# Mutating a nanobody against a Peptoniphilus DUF6508 protein

The target, a DUF6508 domain-containing protein from Peptoniphilus: MYESLTKYLDVFKEDGYGRWIIDEKEVHFPYVNYDEAVRNFLGDVMAFVDAHEEMDLKRYSLILEDLGIEMSTEAMAEADPEVLDGQAVMALIVASMRGERFCDGFLLRLLNEGCVVKWLKRLKEIDGNERASNRRTI

The starting binder, a nanobody (VHH): EVQLQESGGGLVQAGGSLRLSCAASGSLSRFSTLGWYRQAPGKQREVVAVIVIDGILLYVDSVKGRFTISRDNAKNTVYLQMNSLKPEDTAVYYCNVRPFGNKGRNEWGKGTLVTVSS

Predicted starting complex, target first:
Amino acid sequence: MYESLTKYLDVFKEDGYGRWIIDEKEVHFPYVNYDEAVRNFLGDVMAFVDAHEEMDLKRYSLILEDLGIEMSTEAMAEADPEVLDGQAVMALIVASMRGERFCDGFLLRLLNEGCVVKWLKRLKEIDGNERASNRRTI
Amino acid sequence: EVQLQESGGGLVQAGGSLRLSCAASGSLSRFSTLGWYRQAPGKQREVVAVIVIDGILLYVDSVKGRFTISRDNAKNTVYLQMNSLKPEDTAVYYCNVRPFGNKGRNEWGKGTLVTVSS
């Protein structure tokens, strides 16, 4: 189910997600220029959201609110993915992407802290458990 | 709304040092970025140094190695230590803070004049 996203576990490394841009001549405020792998990942997240309307991921902020997870880098990083289902983990991923609108560097912090990789690992675990459960019916 | 008050500007000889202070009326923890900007006469306001959400310090090339930005959360104050000052550093220096959210208000101080004589 999540393979289009969990494939990025083979791509994402401990660094190299993006760079802060500060230039006195071209920009008034610093921003992050994300690497191609991150941009491709974000595109695949949006494609996943569009393909899975039943998960209601456009309402990611409400999903997090119902779980008692504040939309801050601190609270999202502290959430334990081992107790979260696929909808909740996807809401964290979507929220991390959308958080860049609220604060430059929001996504970069979560990437550098290993949070996105941790969430992708949980999605891969969920896929593995679902395959094991489906096979036992033979 | 937060209010910002810069201080520490003045006249200094080339090669000298100044320390600018920006006192905020509220907690600095509410801001995603804290920064110093400057505007020379007849020029656009330009970025000098910024603290971003990870506590990462960013500097424009023209001030790297000479200027240091820092913060004191207990005093709600942002600092700019300016060493090895040059006449081209002459400008009005402004403190700026950006709240979380891209549509949040940017808050600017009124500025403090720094004049570097040759």

The site combined a strand residue, Trp20, with loops carrying Ile22, Glu24, Phe29, Pro30 and Cys103 to Gly105, and the helical residues Phe102, Phe106 and Arg109. The starting nanobody met it with all three complementarity-determining regions (CDRs) and part of its framework. Numbering is sequential along each chain and follows no antibody scheme.

Nothing was measured in a lab: the structures and the effect of every mutation were computed predictions. Each mutant was made from, and compared with, the best design so far, called the parent.

## 1. Position 58

Phenylalanine in place of Leu58, in CDR2, was predicted to weaken binding greatly. The leucine had rested against the target's Trp20, Ile22 and Pro30, whereas the mutant could not be placed reliably on the target. A rigid ring may have been too bulky for that space. Leucine stayed.

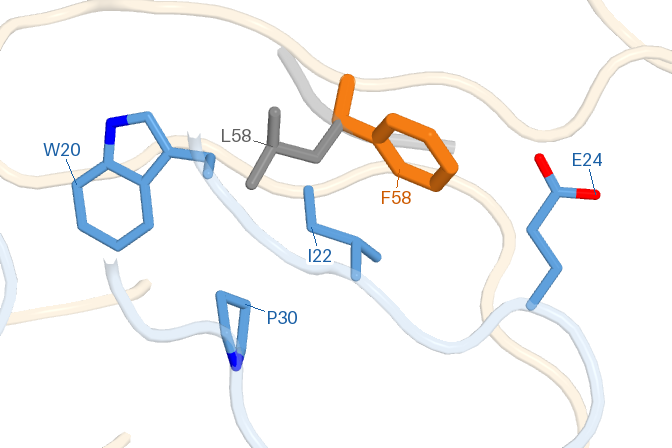
Phenylalanine (orange) in place of Leu58 (gray), with the target's Trp20, Ile22, Glu24 and Pro30 in blue. Dashes in these pictures mark polar contacts in a single prediction; the text counts only contacts that most of the models share.

## 2. Position 96

With aspartate in place of Asn96, in CDR3, the mutant ranked about level with the parent and was not kept. Both side chains only grazed the target's Phe29. That ring lost the binder's Tyr37, Asn106 and Trp108 but gained its Thr33, while binder Val52 reached target Pro30, changes that may have offset one another.

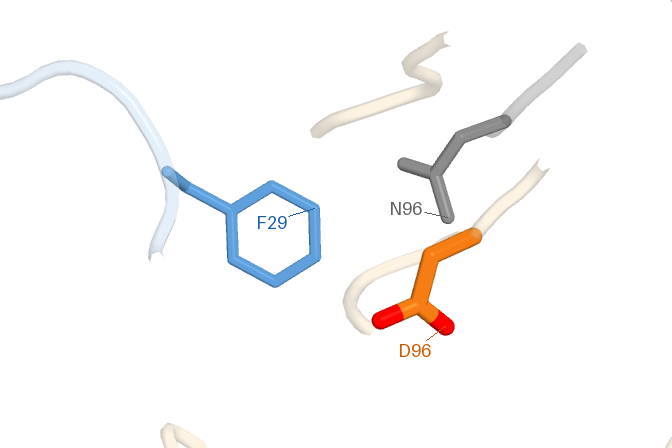
Aspartate in place of Asn96, with the target's Phe29.

## 3. Position 50

Leucine in place of Val50, in CDR2, scored far below the parent and was dropped. Valine had sat against the target's Pro30; with leucine, no dependable binding arrangement emerged. Both are hydrophobic, so the likelier problem was leucine's longer reach or different branching.

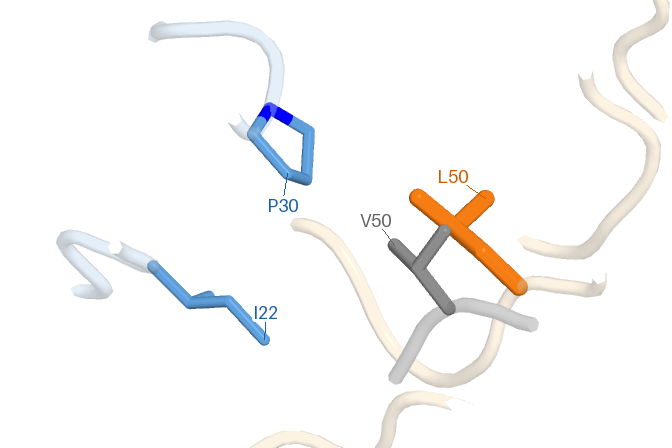
Leucine in place of Val50, with the target's Ile22 and Pro30.

## 4. Position 32

The mutant with leucine in place of Ser32, in CDR1, was expected to be a much weaker binder. Serine had touched the target's Cys103, but the mutant complex was too uncertain to interpret. Perhaps this target loop left room only for a small or polar neighbour. The parent was retained.

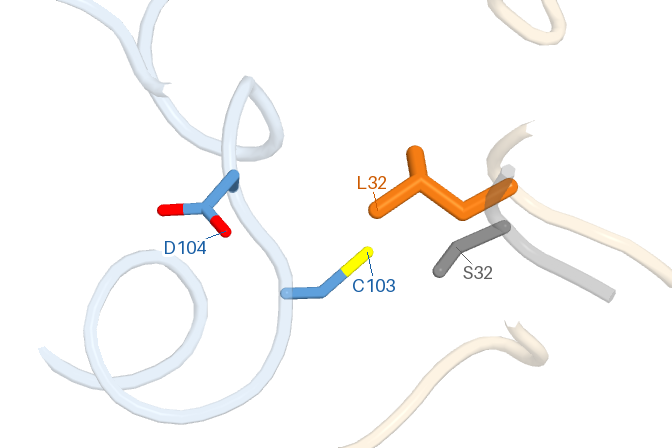
Leucine in place of Ser32, with the target's Cys103 and Asp104.

## 5. Positions 100 and 101

Alanine in place of Phe100 and leucine in place of Gly101, both in CDR3, were together predicted to strengthen binding. Phe100 had leaned on the target's Cys103, and Gly101 had shared a backbone-to-backbone hydrogen bond with its Phe102. Ala100 made no lasting contact, but Leu101 nestled among the target's Met71, Gly99, Phe102, Cys103 and Phe106. Binder Ser32 and Asn106 lost their packing against target Cys103 and Phe29, respectively.

Covering a largely hydrophobic patch plausibly outweighed the losses, although this mutant alone could not separate the two mutations. Both were carried forward.

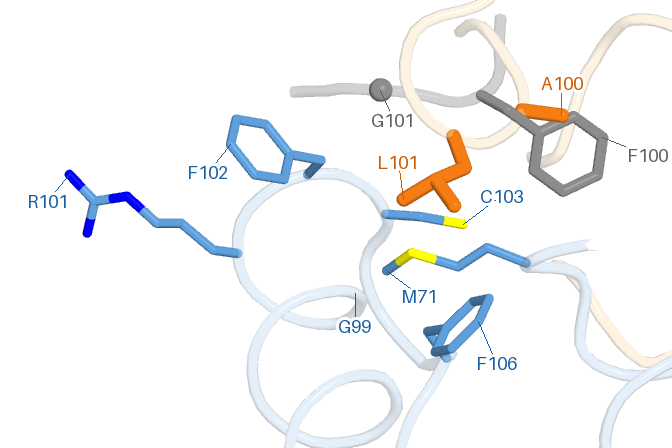
Alanine in place of Phe100 and leucine in place of Gly101, with target residues including Met71, Phe102, Cys103 and Phe106.

## 6. Position 52

Threonine in place of Val52, in CDR2, ranked better and became part of the parent. Like valine, it lay against the target's Trp20. Elsewhere, binder Ser32 gained a hydrogen bond to the backbone of target Asp104, and binder Thr33 met Trp20. The binder's Ile53 exchanged target Phe106 for Arg109, and its Leu58 left target Pro30. Threonine keeps valine's branched shape while adding a hydroxyl, which may have let neighbouring residues settle more favorably.

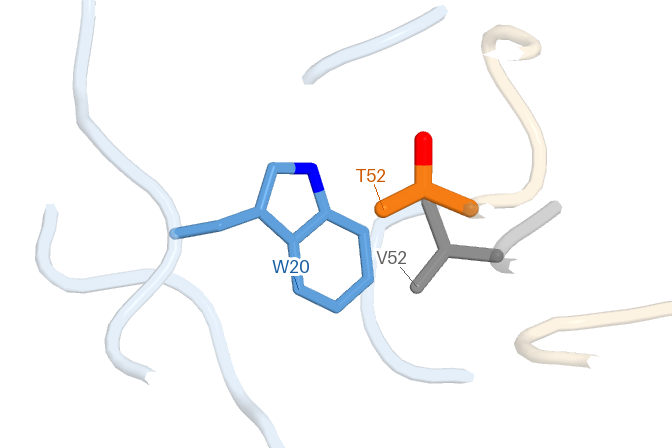
Threonine in place of Val52, with the target's Trp20.

## 7. Position 53

With leucine in place of Ile53, in CDR2, predicted binding was much weaker. Isoleucine had contacted the target's Gly105 and Arg109. Leucine kept Arg109, even adding a backbone hydrogen bond to it, but lost Gly105, and framework contacts with target Glu24 and Pro30 disappeared. These side chains are isomers, so shape probably mattered more than size. Isoleucine was kept.

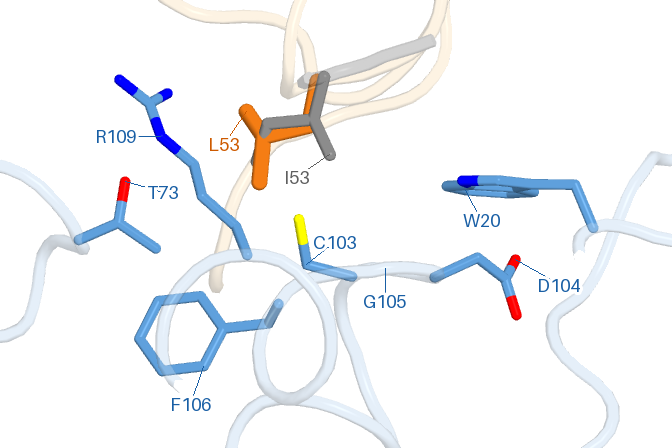
Leucine in place of Ile53, with target residues including Gly105, Phe106 and Arg109.

## 8. Position 101

Glycine in place of Leu101, restoring the original CDR3 residue, scored below the parent. Leucine had covered the target's Met71, Phe102, Cys103 and Phe106, whereas glycine merely brushed Phe102 and Cys103. Because Ala100 remained, this mutant isolated the leucine's contribution and supported the idea that filling the hydrophobic patch helped. Leu101 stayed.

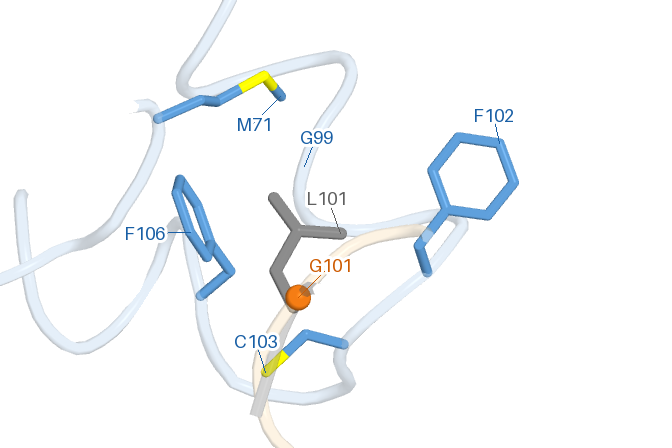
Glycine in place of Leu101, with the target's Met71, Gly99, Phe102, Cys103 and Phe106.

## 9. Position 33

Glycine in place of Thr33, in CDR1, ranked far worse and was discarded. Threonine had rested on the target's Trp20; glycine only skimmed its Phe29. The nanobody shifted, its Tyr37 moving from target Phe29 to Val27 and His28, and its Ser32 losing the hydrogen bond to target Asp104. Threonine's fit against Trp20 may have helped hold the binder in position.

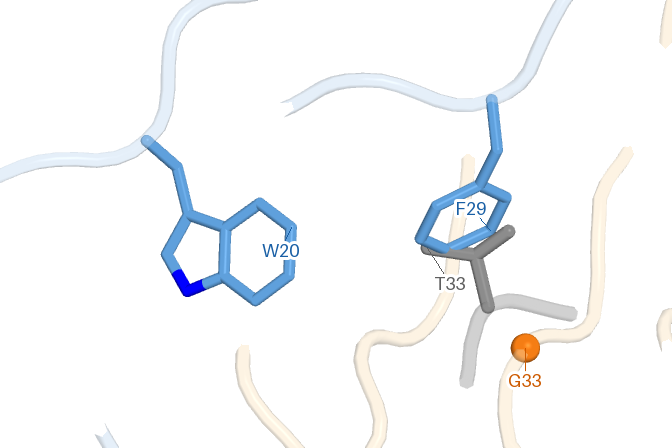
Glycine in place of Thr33, with the target's Trp20 and Phe29.

## 10. Position 106

Glutamine in place of Asn106, in CDR3, was predicted to weaken binding. The longer amide pressed against the target's Phe29, which asparagine had hardly reached. However, binder Ser32 lost its bond to target Asp104, binder Thr33 left target Trp20, and binder Ile53 traded target Arg109 for Phe106. The local gain apparently cost more elsewhere, and the parent stood.

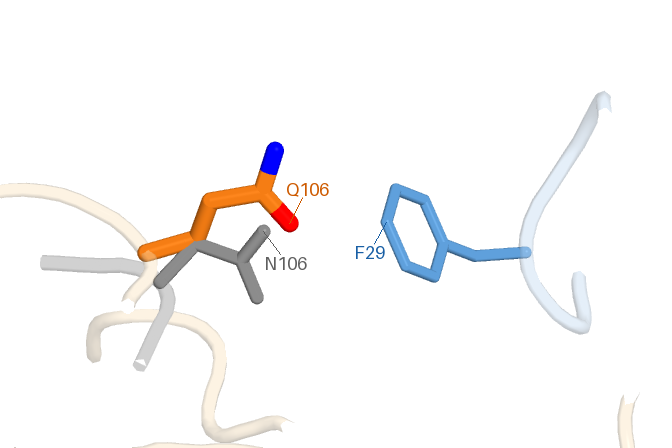
Glutamine in place of Asn106, with the target's Phe29.

## 11. Position 33

With glutamine in place of Thr33, the nanobody was expected to be a far weaker binder. Glutamine gave up the target's Trp20 and hydrogen-bonded to its Asp104 and the backbone of its Pro30. The binder moved, bringing its Asp54 to target Thr73, while its Ser32 lost target Asp104 and its Ile53 lost target Gly105. Removing and lengthening this side chain had both displaced the nanobody, suggesting that compact packing against Trp20 was what counted. Threonine remained.

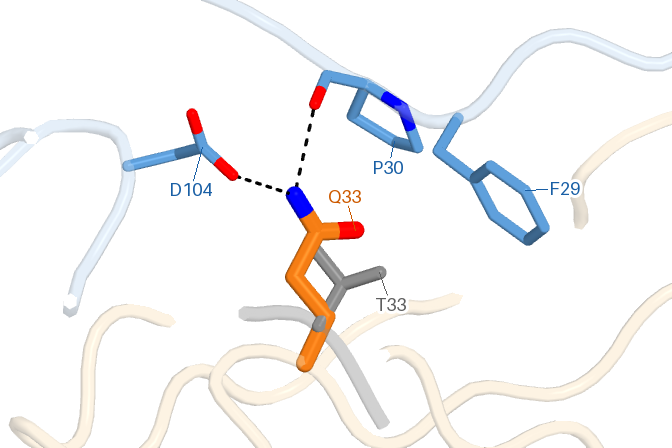
Glutamine in place of Thr33, with the parent overlaid on the new pose beside the target's Phe29, Pro30 and Asp104.

## 12. Position 59

Phenylalanine in place of Tyr59, in CDR2, left predicted binding essentially unchanged. Either ring made only glancing contact with the target's Ile22, so the hydroxyl probably contributed little to the interface. The mutation was not adopted.

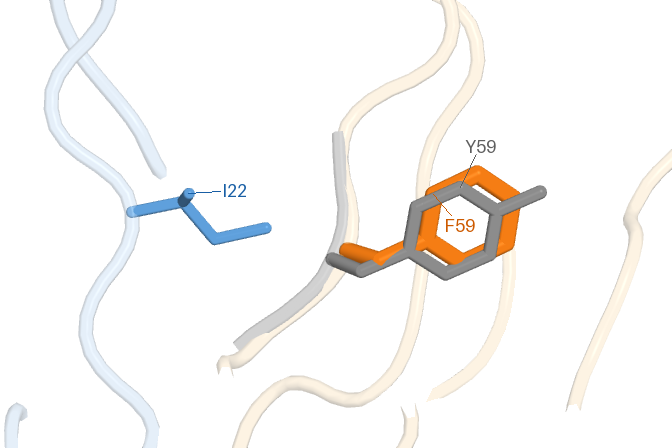
Phenylalanine in place of Tyr59, with the target's Ile22.

## 13. Position 56

Threonine in place of Ile56, in CDR2, scored above the parent and was carried forward. Isoleucine had made no consistent contact, but threonine lay against the target's Trp20, and binder Asp54 gained a hydrogen bond to that same residue. The binder's Val47 and Val50 left target Pro30, and its Val60 left target Ile22. A smaller, more polar side chain may have let CDR2 fit around the tryptophan well enough to repay those losses.

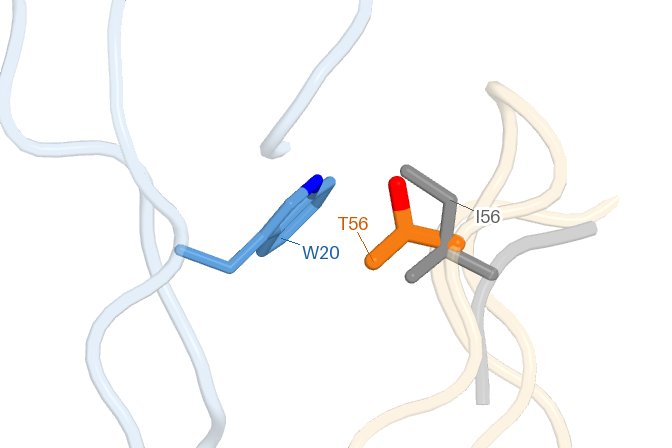
Threonine in place of Ile56, with the target's Trp20.

## 14. Position 104

Aspartate in place of the binder's Gly104, in CDR3, ranked worse and was set aside. Neither residue steadily touched the target, so direct contacts did not explain the result. Binder Leu101 lost target Cys103, although other contacts appeared, including a backbone hydrogen bond between binder Lys103 and target Phe102. Glycine's flexibility may have allowed a more suitable loop shape.

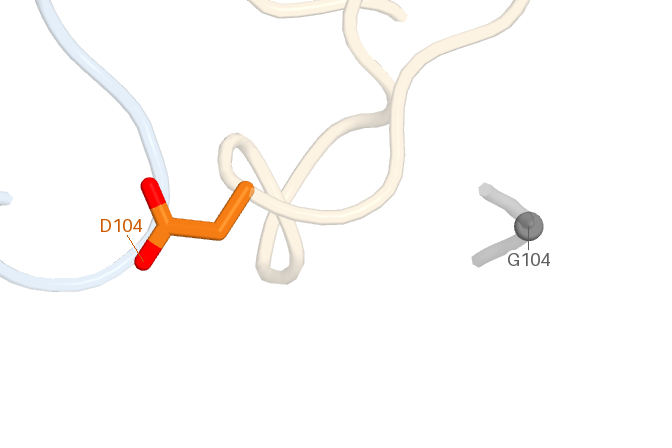
Aspartate in place of the binder's Gly104, with the parent overlaid on the new pose and no target residue near enough to draw.

## 15. Positions 29 and 98

Lysine in place of Ser29, in CDR1, and tyrosine in place of Arg98, in CDR3, together made predicted binding much weaker. Ser29 had grazed the target's Glu74, and lysine found no steady partner. Tyrosine preserved arginine's contact with target Phe29 but, being uncharged, could not replace its salt bridge to target Asp104. The binder's Arg30, Ser32 and Thr33 also lost target Glu70, Asp104 and Trp20, respectively. Losing the Arg98 salt bridge was a plausible cause, but neither mutation was tested alone. Neither was kept.

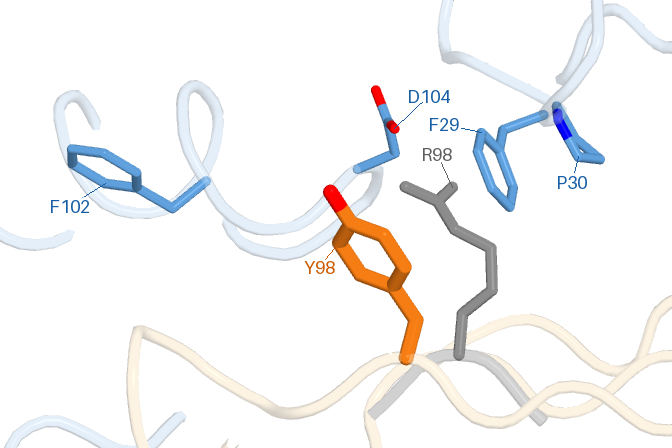
Tyrosine in place of Arg98, with the target's Phe29, Pro30, Phe102 and Asp104.

## The final design

Mutant 13 was the best overall: EVQLQESGGGLVQAGGSLRLSCAASGSLSRFSTLGWYRQAPGKQREVVAVITIDGTLLYVDSVKGRFTISRDNAKNTVYLQMNSLKPEDTAVYYCNVRPALNKGRNEWGKGTLVTVSS

It carried threonine in place of both Val52 and Ile56, alanine in place of Phe100 and leucine in place of Gly101. It ranked far better than the starting nanobody, and its interface was predicted with confidence.

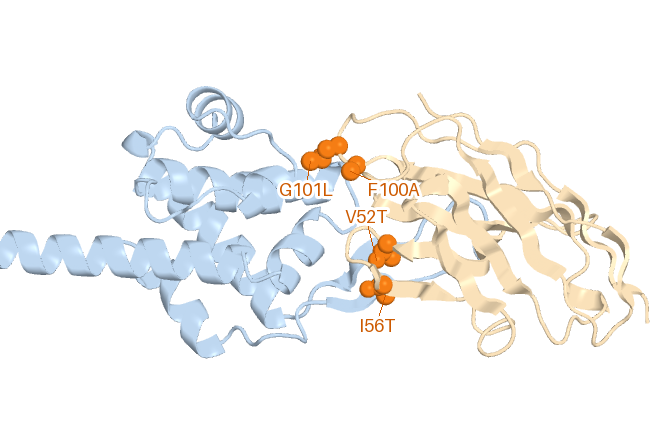
The final complex, with the target pale blue, the binder pale orange and the side chains that differ from the start as orange spheres.

## What this target wants from a binder

The predictions favored a hydrophobic side chain at binder position 101, where leucine covered the target's patch around Met71, Phe102 and Phe106. Around target Trp20, they favored compact threonines at binder positions 33, 52 and 56, alongside Leu58 and a hydrogen bond from Asp54.

In the best design, target Asp104 received a salt bridge from binder Arg98 and a hydrogen bond to its backbone from binder Ser32. Every mutant that lost the latter ranked worse, though other contacts changed too. The binder's aromatic Tyr37 and Trp108 lay against target Phe29, its Arg30 paired with target Glu70 and Glu74, and its Lys103 also paired with Glu70, but these binder positions were never varied.

The predictions disfavored the larger side chains tried at binder positions 32, 50, 58 and 106, altered branching at 53, glycine or glutamine at 33, glycine at 101, aspartate at 104, and lysine at 29 combined with tyrosine at 98. Overall, they favored a close fit around the target's Trp20 and hydrophobic patch over new contacts gained by unsettling that fit.